# Fitting a helical minibinder to a Sphingomonas Slp family lipoprotein

This site on a Sphingomonas Slp family lipoprotein poses a mixed chemical problem. Aromatic rings, prolines and aliphatic side chains offer nonpolar surface to cover, while nearby loops carry charges and backbone groups that need water or a polar partner.

Target sequence: MWGCADSSISPAPKEIGAIAAKPRPARTPAQTGFDPAEIETLRTISVAPLSPDQGIDDRNIGKRVRWAGAVQYMEASDKGVCLTILYALSGEHGEPRWTPEPTYQTFKACATGSYDPELVRESTNVTIVGKISGKTYIGMGGGGSPGPIVEVEKLFRWSDCVAGDTSPVCKYGFLSPKTVPGD

Starting binder, 73 residues: MREKVEELKKIFNELKGKDFDKLYEAIMEYAKKNNIDLMELLYYLAVIQEEVEDQEDYKEMIRLKRRILREAR

Structure prediction before any mutation:
């Protein structure tokens, strides 16, 4: 289980010299349609504390990771799909946290079957849980570097829509790949 | 790093919702002049997108990132 972090009780807001400061409304999981049970499952999966750069070490093959990021490319593989993912540090719920300090890391996530192209496509925010199975050259327009391959066990899609948008394309949560037709 | 994010945000805010091709070209011109590679650029745009609250602006940022990825192939 994700351990009980010591709660830091924020000081009560005080309006000392507060003419310029407005608190921003917090977005809660309920406001974005998160299922608390799926979030709990995502957060509690036991994983190795590795970054993608560490994942290229063959000694880490077989270790499970939970890596957030945004899909950049999708490509067919023999048994399904591989996603090239721009890595981000994880926030409290496992979501990608796009802070000003970029990690400059990528990884490839491969799954048997396929995902709905309306839900998993370029720029989709995801969190991947899976086992490191190897490494490959990952190209990113005019350059590239070695990065790890993860065999997907779970893909969690984060909404790429603003709050209140209930259209099907705004669904979030665990997605299961559909079996590739044929053979 | 922070300065480049703020400049890209200014370009996006000045040109969003107008001529999309000019937005794309301005973003790419800034990236070239400032030696911002593709991975960096996409990361900076993701940082900016986290701050977007307007639905149409959010969609335009997604369209921009997709155009950049398509053209980089």
């Amino acid at each position: 289980m994700w351990g009980c972090a010591d709660s830091s009780i924020s000081p009560a807001p005080k309006e000392i010299g507060a003419i310029a400061a407005k608190p921003r409304p917090a977005r809660t999981p309920a406001q974005t349609g998160f299922d608390p049970a799926e979030i709990e499952t995502l957060r509690t999966i036991s994983v190795a504390p590795l970054s993608p750069d560490q994942g290229i070490d063959d000694r880490n093959i077989g270790k499970r990771v939970r890596w957030a990021g945004a899909v950049q490319y999708m490509e067919a593989s023999d048994k399904g799909v591989c996603l090239t993912i721009l890595y981000a540090l994880s926030g409290e719920h496992g979501e990608p946290r796009w802070t000003p300090e970029p990690t400059y890391q990528t990884f490839k996530a491969c799954a048997t079957g396929s995902y709905d192209p309306e839900l998993v496509r370029e720029s989709t925010n995801v969190t991947i849980v899976g086992k490191i199975s190897g490494k490959t050259y990952i190209g990113m327009g005019g350059g590239g570097s070695p990065g790890p391959i993860v065999e997907v066990e779970k893909l969690f899609r984060w909404s790429d829509c603003v709050a209140g948008d209930t259209s099907p394309v705004c669904k979030y949560g665990f997605l299961s790949p559909k079996t590739v037709p044929g053979d | 790093m922070r300065e480049k994010v703020e400049e890209l945000k200014k370009i996006f805010n000045e040109l969003k919702g107008k001529d999309f091709d000019k937005l794309y070209e301005a973003i790419m011109e800034y990236a070239k002049k400032n030696n911002i590679d593709l991975m960096e650029l996409l990361y900076y745009l993701a940082v900016i997108q986290e701050e977007v609250e307007d639905q149409e602006d959010y969609k335009e940022m997604i369209r921009l990132k997709r155009r950049i990825l398509r053209e980089a192939r």

The binder's third helix lies against target Leu86, Trp98, Pro102 and Tyr104. Its fourth helix meets target Arg121, Glu122 and Asp160. All structures and outcomes here are computed predictions, not measurements. Each trial modifies the current lead, initially the starting binder.

## Trial 1: p.Met39Asn, p.Glu40Gln, p.Ile62Lys

These substitutions leave predicted binding about the same and are not kept. Binder Asn39 trades packing against target Tyr104 and Thr106 for a hydrogen bond to Gln72. Binder Gln40 loses the hydrogen bond to target Tyr104, while binder Lys62 gains a salt bridge to target Asp160. Gains and losses may cancel.

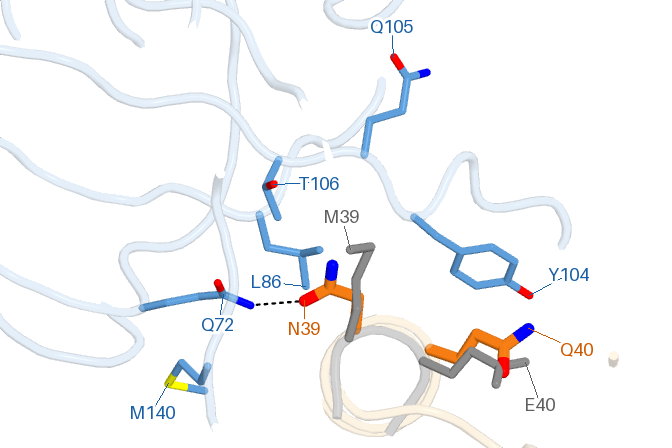
p.Met39Asn and p.Glu40Gln near target Gln72, Leu86 and Tyr104, with old side chains gray, new ones orange and target residues blue. Dashes in these pictures mark polar contacts in a single prediction; the text follows the consensus of the predictions, so the two can differ.

## Trial 2: p.Leu38Tyr

Tyrosine at binder position 38 underperforms in silico. Both side chains reach target Met140 from helix 3, so the larger ring finds no new partner. Elsewhere a salt bridge forms and a packing contact disappears, leaving the decline without a clear explanation.

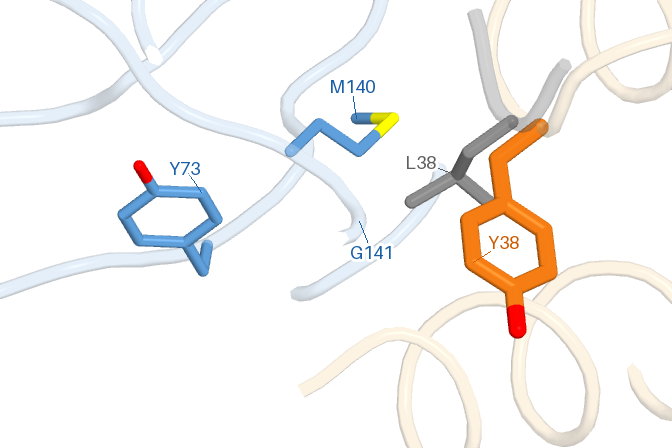
p.Leu38Tyr beside target Tyr73, Met140 and Gly141.

## Trial 3: p.Arg66Trp

With tryptophan at position 66, the binder is predicted to bind far more weakly. The original helix 4 arginine lies against target Arg121, despite their like charges, and hydrogen-bonds to the Glu122 backbone. Tryptophan only grazes target Asp160, and the binder shifts, losing some helix 3 packing. A rigid ring probably cannot replace a long, flexible hydrogen-bond donor here.

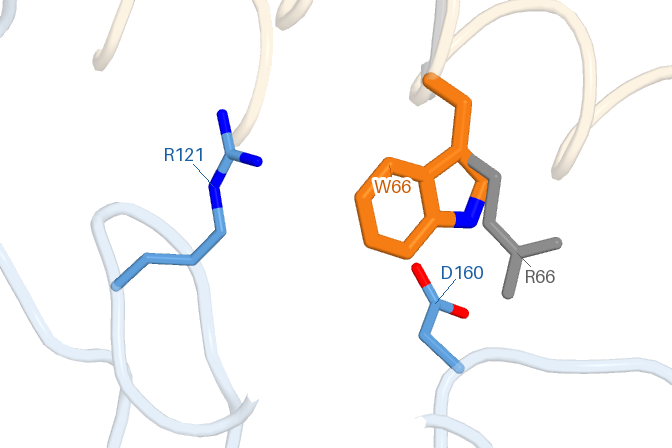
p.Arg66Trp near target Arg121 and Asp160, with the old binder superimposed on the new pose.

## Trial 4: p.Ile62Val, p.Lys65Gln, p.Arg66Glu

The predicted effect of these helix 4 substitutions is negative. The binder's shorter Val62 loses target Asp160, and its position 65 stays marginal. Binder Glu66 gives up the backbone hydrogen bond and puts a negative charge beside target Glu122. Repulsion is plausible, but no single cause is isolated.

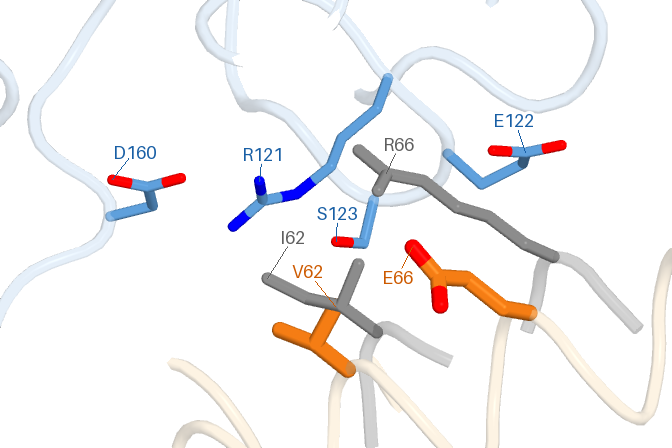
p.Arg66Glu and p.Ile62Val with target Arg121, Glu122 and Asp160.

## Trial 5: p.Arg2Ala

Alanine at binder position 2 is neutral by the score and is not adopted. Trimming this helix 1 arginine removes its packing against target Pro100, suggesting that the contact contributes little.

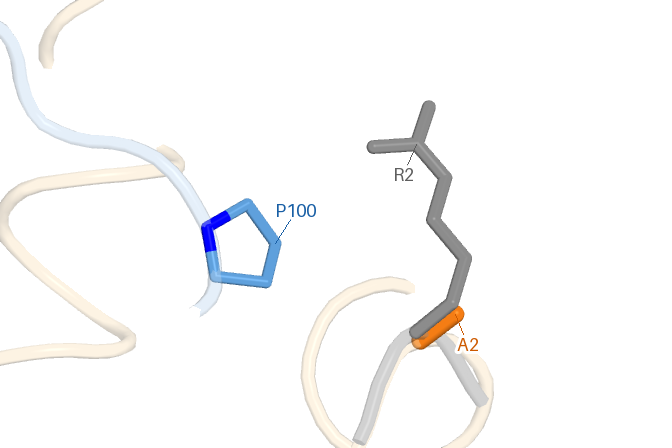
p.Arg2Ala beside target Pro100.

## Trial 6: p.Met39Asp, p.Leu69Phe, p.Ala72Gly

This combination is far inferior by the score. In the current lead, Met39 rests on target Leu86, Tyr104 and Thr106, while binder Leu69 meets target Gln72, Tyr73 and Glu122. Binder Ala72 is peripheral. The variant cannot be placed reliably, so its contacts are unknown. A buried charge, a bulkier ring or a helix loosened by glycine could each contribute.

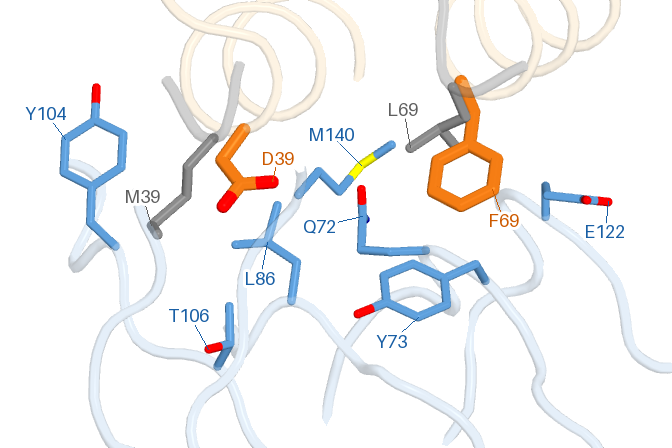
p.Leu69Phe and p.Met39Asp with target Gln72, Tyr73, Leu86 and Tyr104.

## Trial 7: p.Tyr43Ala

Cutting binder Tyr43 back to alanine weakens predicted binding. From helix 3, the tyrosine contacts target Leu86, Trp98 and Pro102 and hydrogen-bonds to the Thr99 backbone. Alanine touches only target Tyr104, probably leaving this nonpolar patch poorly covered.

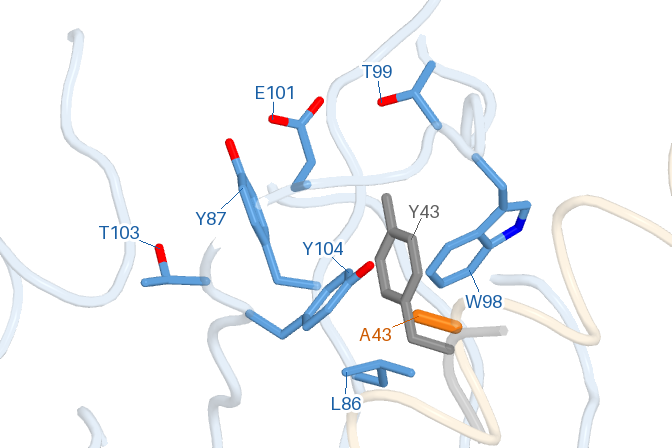
p.Tyr43Ala among target Leu86, Trp98, Thr99 and Tyr104.

## Trial 8: p.Val47Leu, p.Tyr58His, p.Arg66Tyr

Together these substitutions underperform severely in silico. They alter the binder's Val47, against target Trp98, its Tyr58, against target Asp160 through Val162, and its Arg66. No dependable binding arrangement emerges. Losing the arginine is a reasonable suspect given trial 3, although the other changes may also matter.

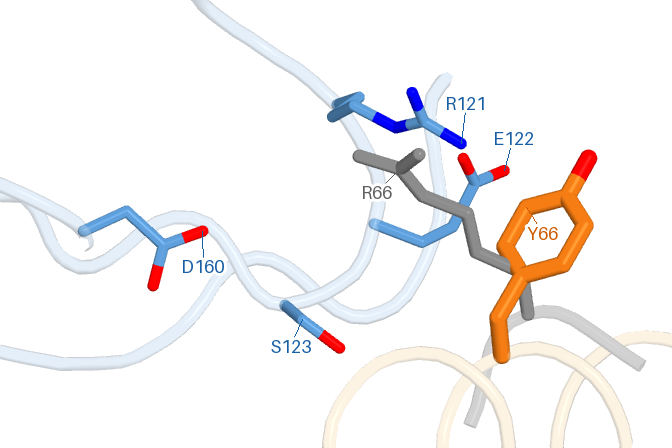
p.Arg66Tyr with target Arg121, Glu122 and Asp160.

## Trial 9: p.Arg2Asp, p.Leu38Met, p.Arg66Asp

This set has a strongly negative predicted effect. Binder Asp2 and Met38 retain their respective target partners, Pro100 and Met140. Binder Asp66 loses arginine's packing and hydrogen bond and brings like charge near target Glu122. As in trial 4, an acid seems poorly suited to this spot.

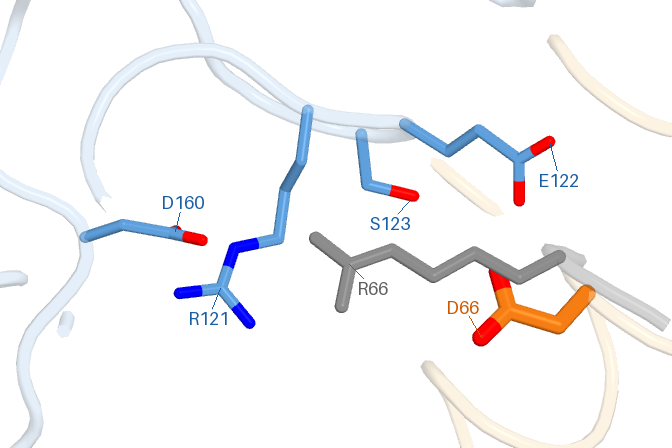
p.Arg66Asp near target Arg121, Glu122 and Asp160.

## Trial 10: p.Glu40Pro, p.Leu42Ser, p.Tyr44Phe

These helix 3 substitutions roughly tie with the current lead in silico and are set aside. Binder positions 40 and 44 both lose hydrogen bonds to target Tyr104. Binder Ser42, replacing a loosely engaged leucine, gains one to target Gln72. Either this compensates or the lost bonds are worth little.

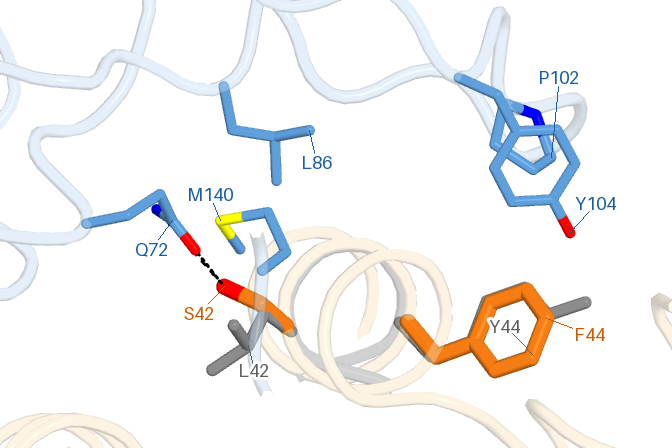
p.Leu42Ser and p.Tyr44Phe with target Gln72, Pro102 and Tyr104.

## Trial 11: p.Met1Phe

Phenylalanine at the binder's N terminus is inferior by the score. Methionine contacts target Tyr104, whereas the ring settles against target Pro100 and Pro102. Binder Glu40 also loses its hydrogen bond, but trial 10 tolerates that loss, so the cause is uncertain.

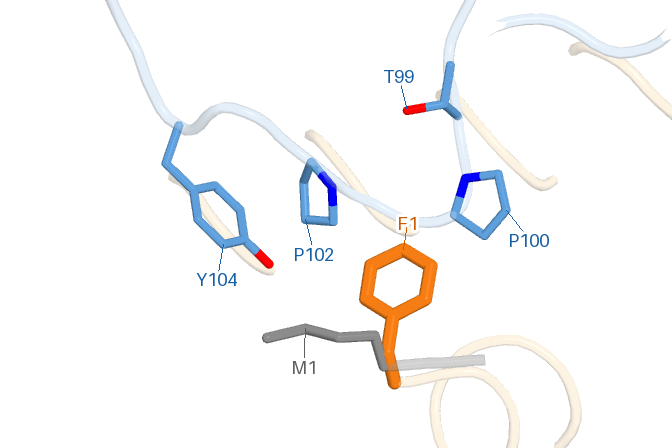
p.Met1Phe near target Pro100, Pro102 and Tyr104.

## Trial 12: p.Met1Ile, p.Ile62Leu, p.Arg66Leu

Much weaker binding is predicted for this trio. Binder Ile1 moves onto the same target prolines, and binder Leu62 loses target Asp160. Binder Leu66 still touches target Glu122, but its hydrocarbon side chain cannot donate a hydrogen bond, which may explain part of the decline.

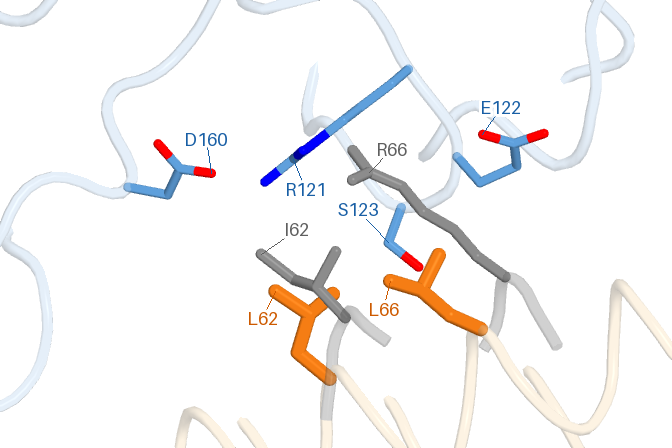
p.Arg66Leu and p.Ile62Leu with target Glu122, Ser123 and Asp160.

## Trial 13: p.Glu40Ser

Serine at binder position 40 makes little predicted difference, and the current lead stands. The short side chain merely brushes target Pro102 and Tyr104, suggesting that glutamate's hydrogen bond to that tyrosine is dispensable.

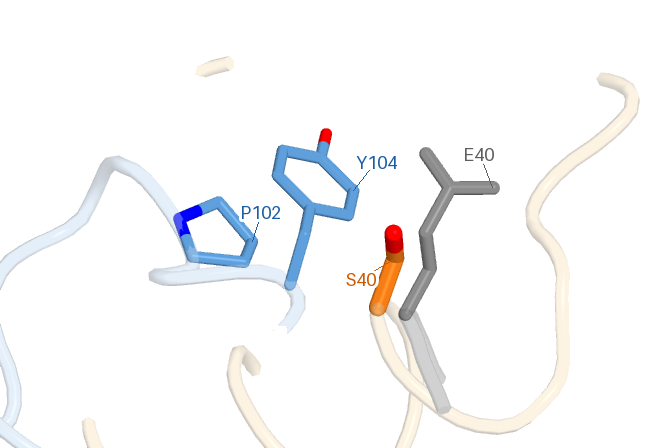
p.Glu40Ser beside target Pro102 and Tyr104.

## Trial 14: p.Met1Gly

Glycine at binder position 1 outperforms methionine in silico and is carried forward. Packing against target Tyr104 gives way to a backbone-to-backbone hydrogen bond with target Pro100, which binder Val5 now also touches. Considering the phenylalanine result, removing bulk may let the main chain approach this loop more favorably.

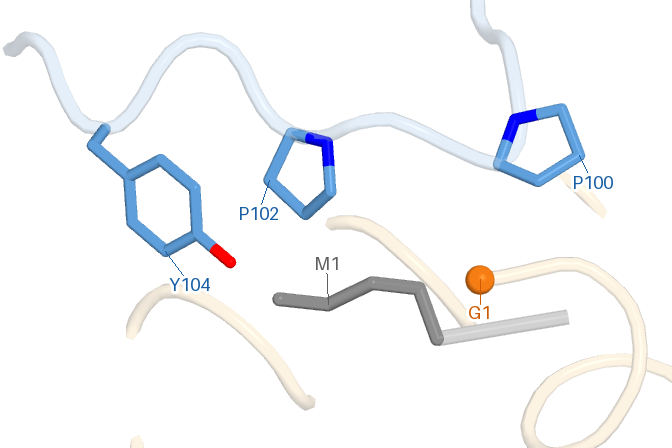
p.Met1Gly with target Pro100, Pro102 and Tyr104.

## Trial 15: p.Leu42Ala, p.Glu53Arg, p.Tyr58Phe

Against the current lead, now bearing Gly1, this set is inferior by the score. Binder Ala42 remains marginal, and binder Arg53 reaches target Pro25. Without its hydroxyl, binder residue 58 loses a hydrogen bond to the target Asp160 backbone, along with packing against Cys161 and Val162. That looser fit may contribute, though it is not tested alone.

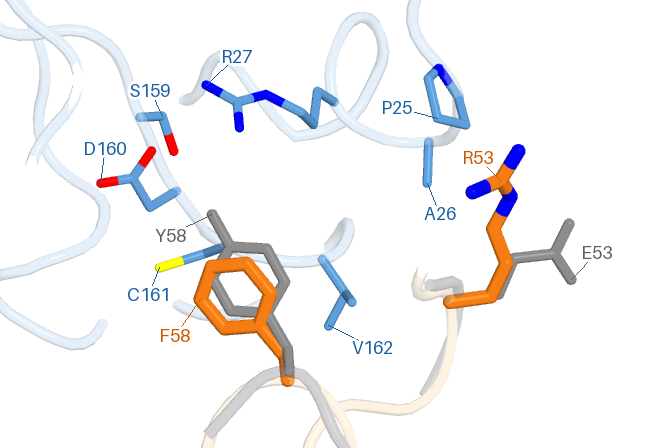
p.Tyr58Phe and p.Glu53Arg near target Pro25, Asp160, Cys161 and Val162.

## Trial 16: p.Glu40Gln

Glutamine at binder position 40 leaves the prediction essentially unchanged and is not retained. The amide preserves both packing and hydrogen bonding with target Tyr104, so the negative charge appears unnecessary.

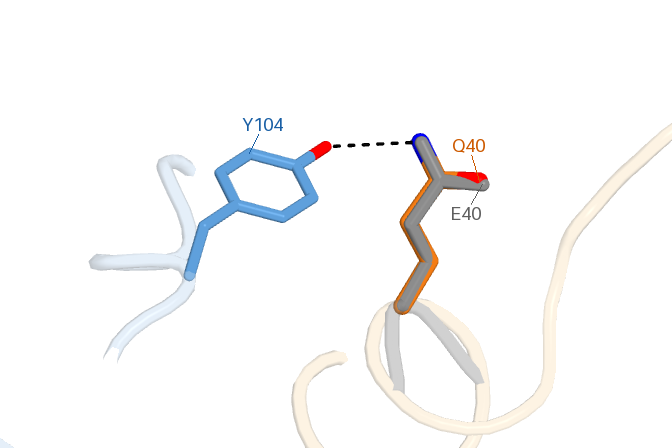
p.Glu40Gln beside target Tyr104, with the old binder superimposed on the new pose.

## Trial 17: p.Leu42Phe, p.Glu51Gly, p.Lys59Gln

With these substitutions the design is predicted to bind more tightly and becomes the current lead. Where leucine scarcely reaches the surface, binder Phe42 contacts target Ala70, Leu86, Trp98 and Ser123, plausibly filling a largely nonpolar gap. Binder Gln59 adds a hydrogen bond to the target Asp160 backbone, whereas lysine has no stable partner. Binder Gly51 gives up only a glancing contact with target Arg24. The credit cannot be assigned to any one substitution.

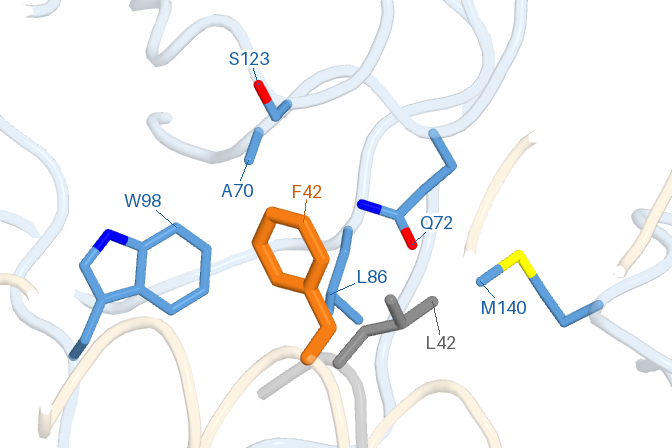
p.Leu42Phe among target Ala70, Leu86, Trp98 and Ser123.

## The resulting design

The best design by the score carries p.Met1Gly, p.Leu42Phe, p.Glu51Gly and p.Lys59Gln.

Final sequence: GREKVEELKKIFNELKGKDFDKLYEAIMEYAKKNNIDLMELFYYLAVIQEGVEDQEDYQEMIRLKRRILREAR

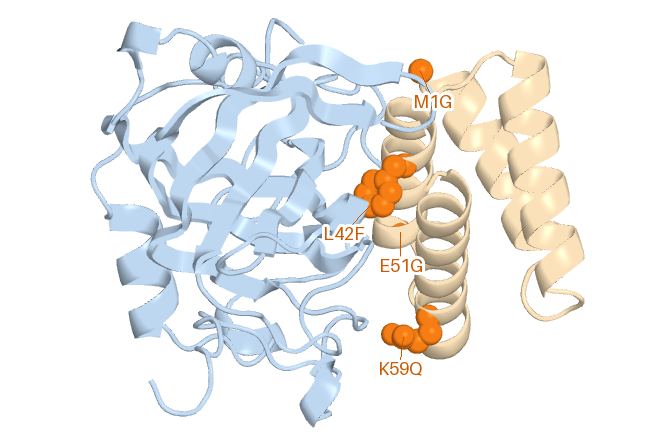
The final complex, with the target pale blue, the binder pale orange and substituted side chains as orange spheres.

## What this target wants from a binder

The predictions favor aromatic coverage of target Leu86 and Trp98 from helix 3. Binder Tyr43 has direct support, while the evidence for Phe42 comes from a combined change. The binder's nonpolar Leu38, Met39 and Val47 extend this surface.

On helix 4, they favor hydrogen-bond donors that reach the target backbone. Binder Arg66 is the clearest case: every variant replacing it underperforms, and in the final model it bonds to target Glu122 and Ser123 and forms a salt bridge with Asp160. Binder Tyr58, Gln59 and Ile62 engage the target's Asp160 loop, though their separate contributions are unresolved.

Glycine is favored at binder position 1, while positions 2 and 40 tolerate the single substitutions tried. The predictions argue against aromatic bulk at binder positions 1 and 38, truncation of Tyr43, and acidic or hydrophobic replacements for Arg66.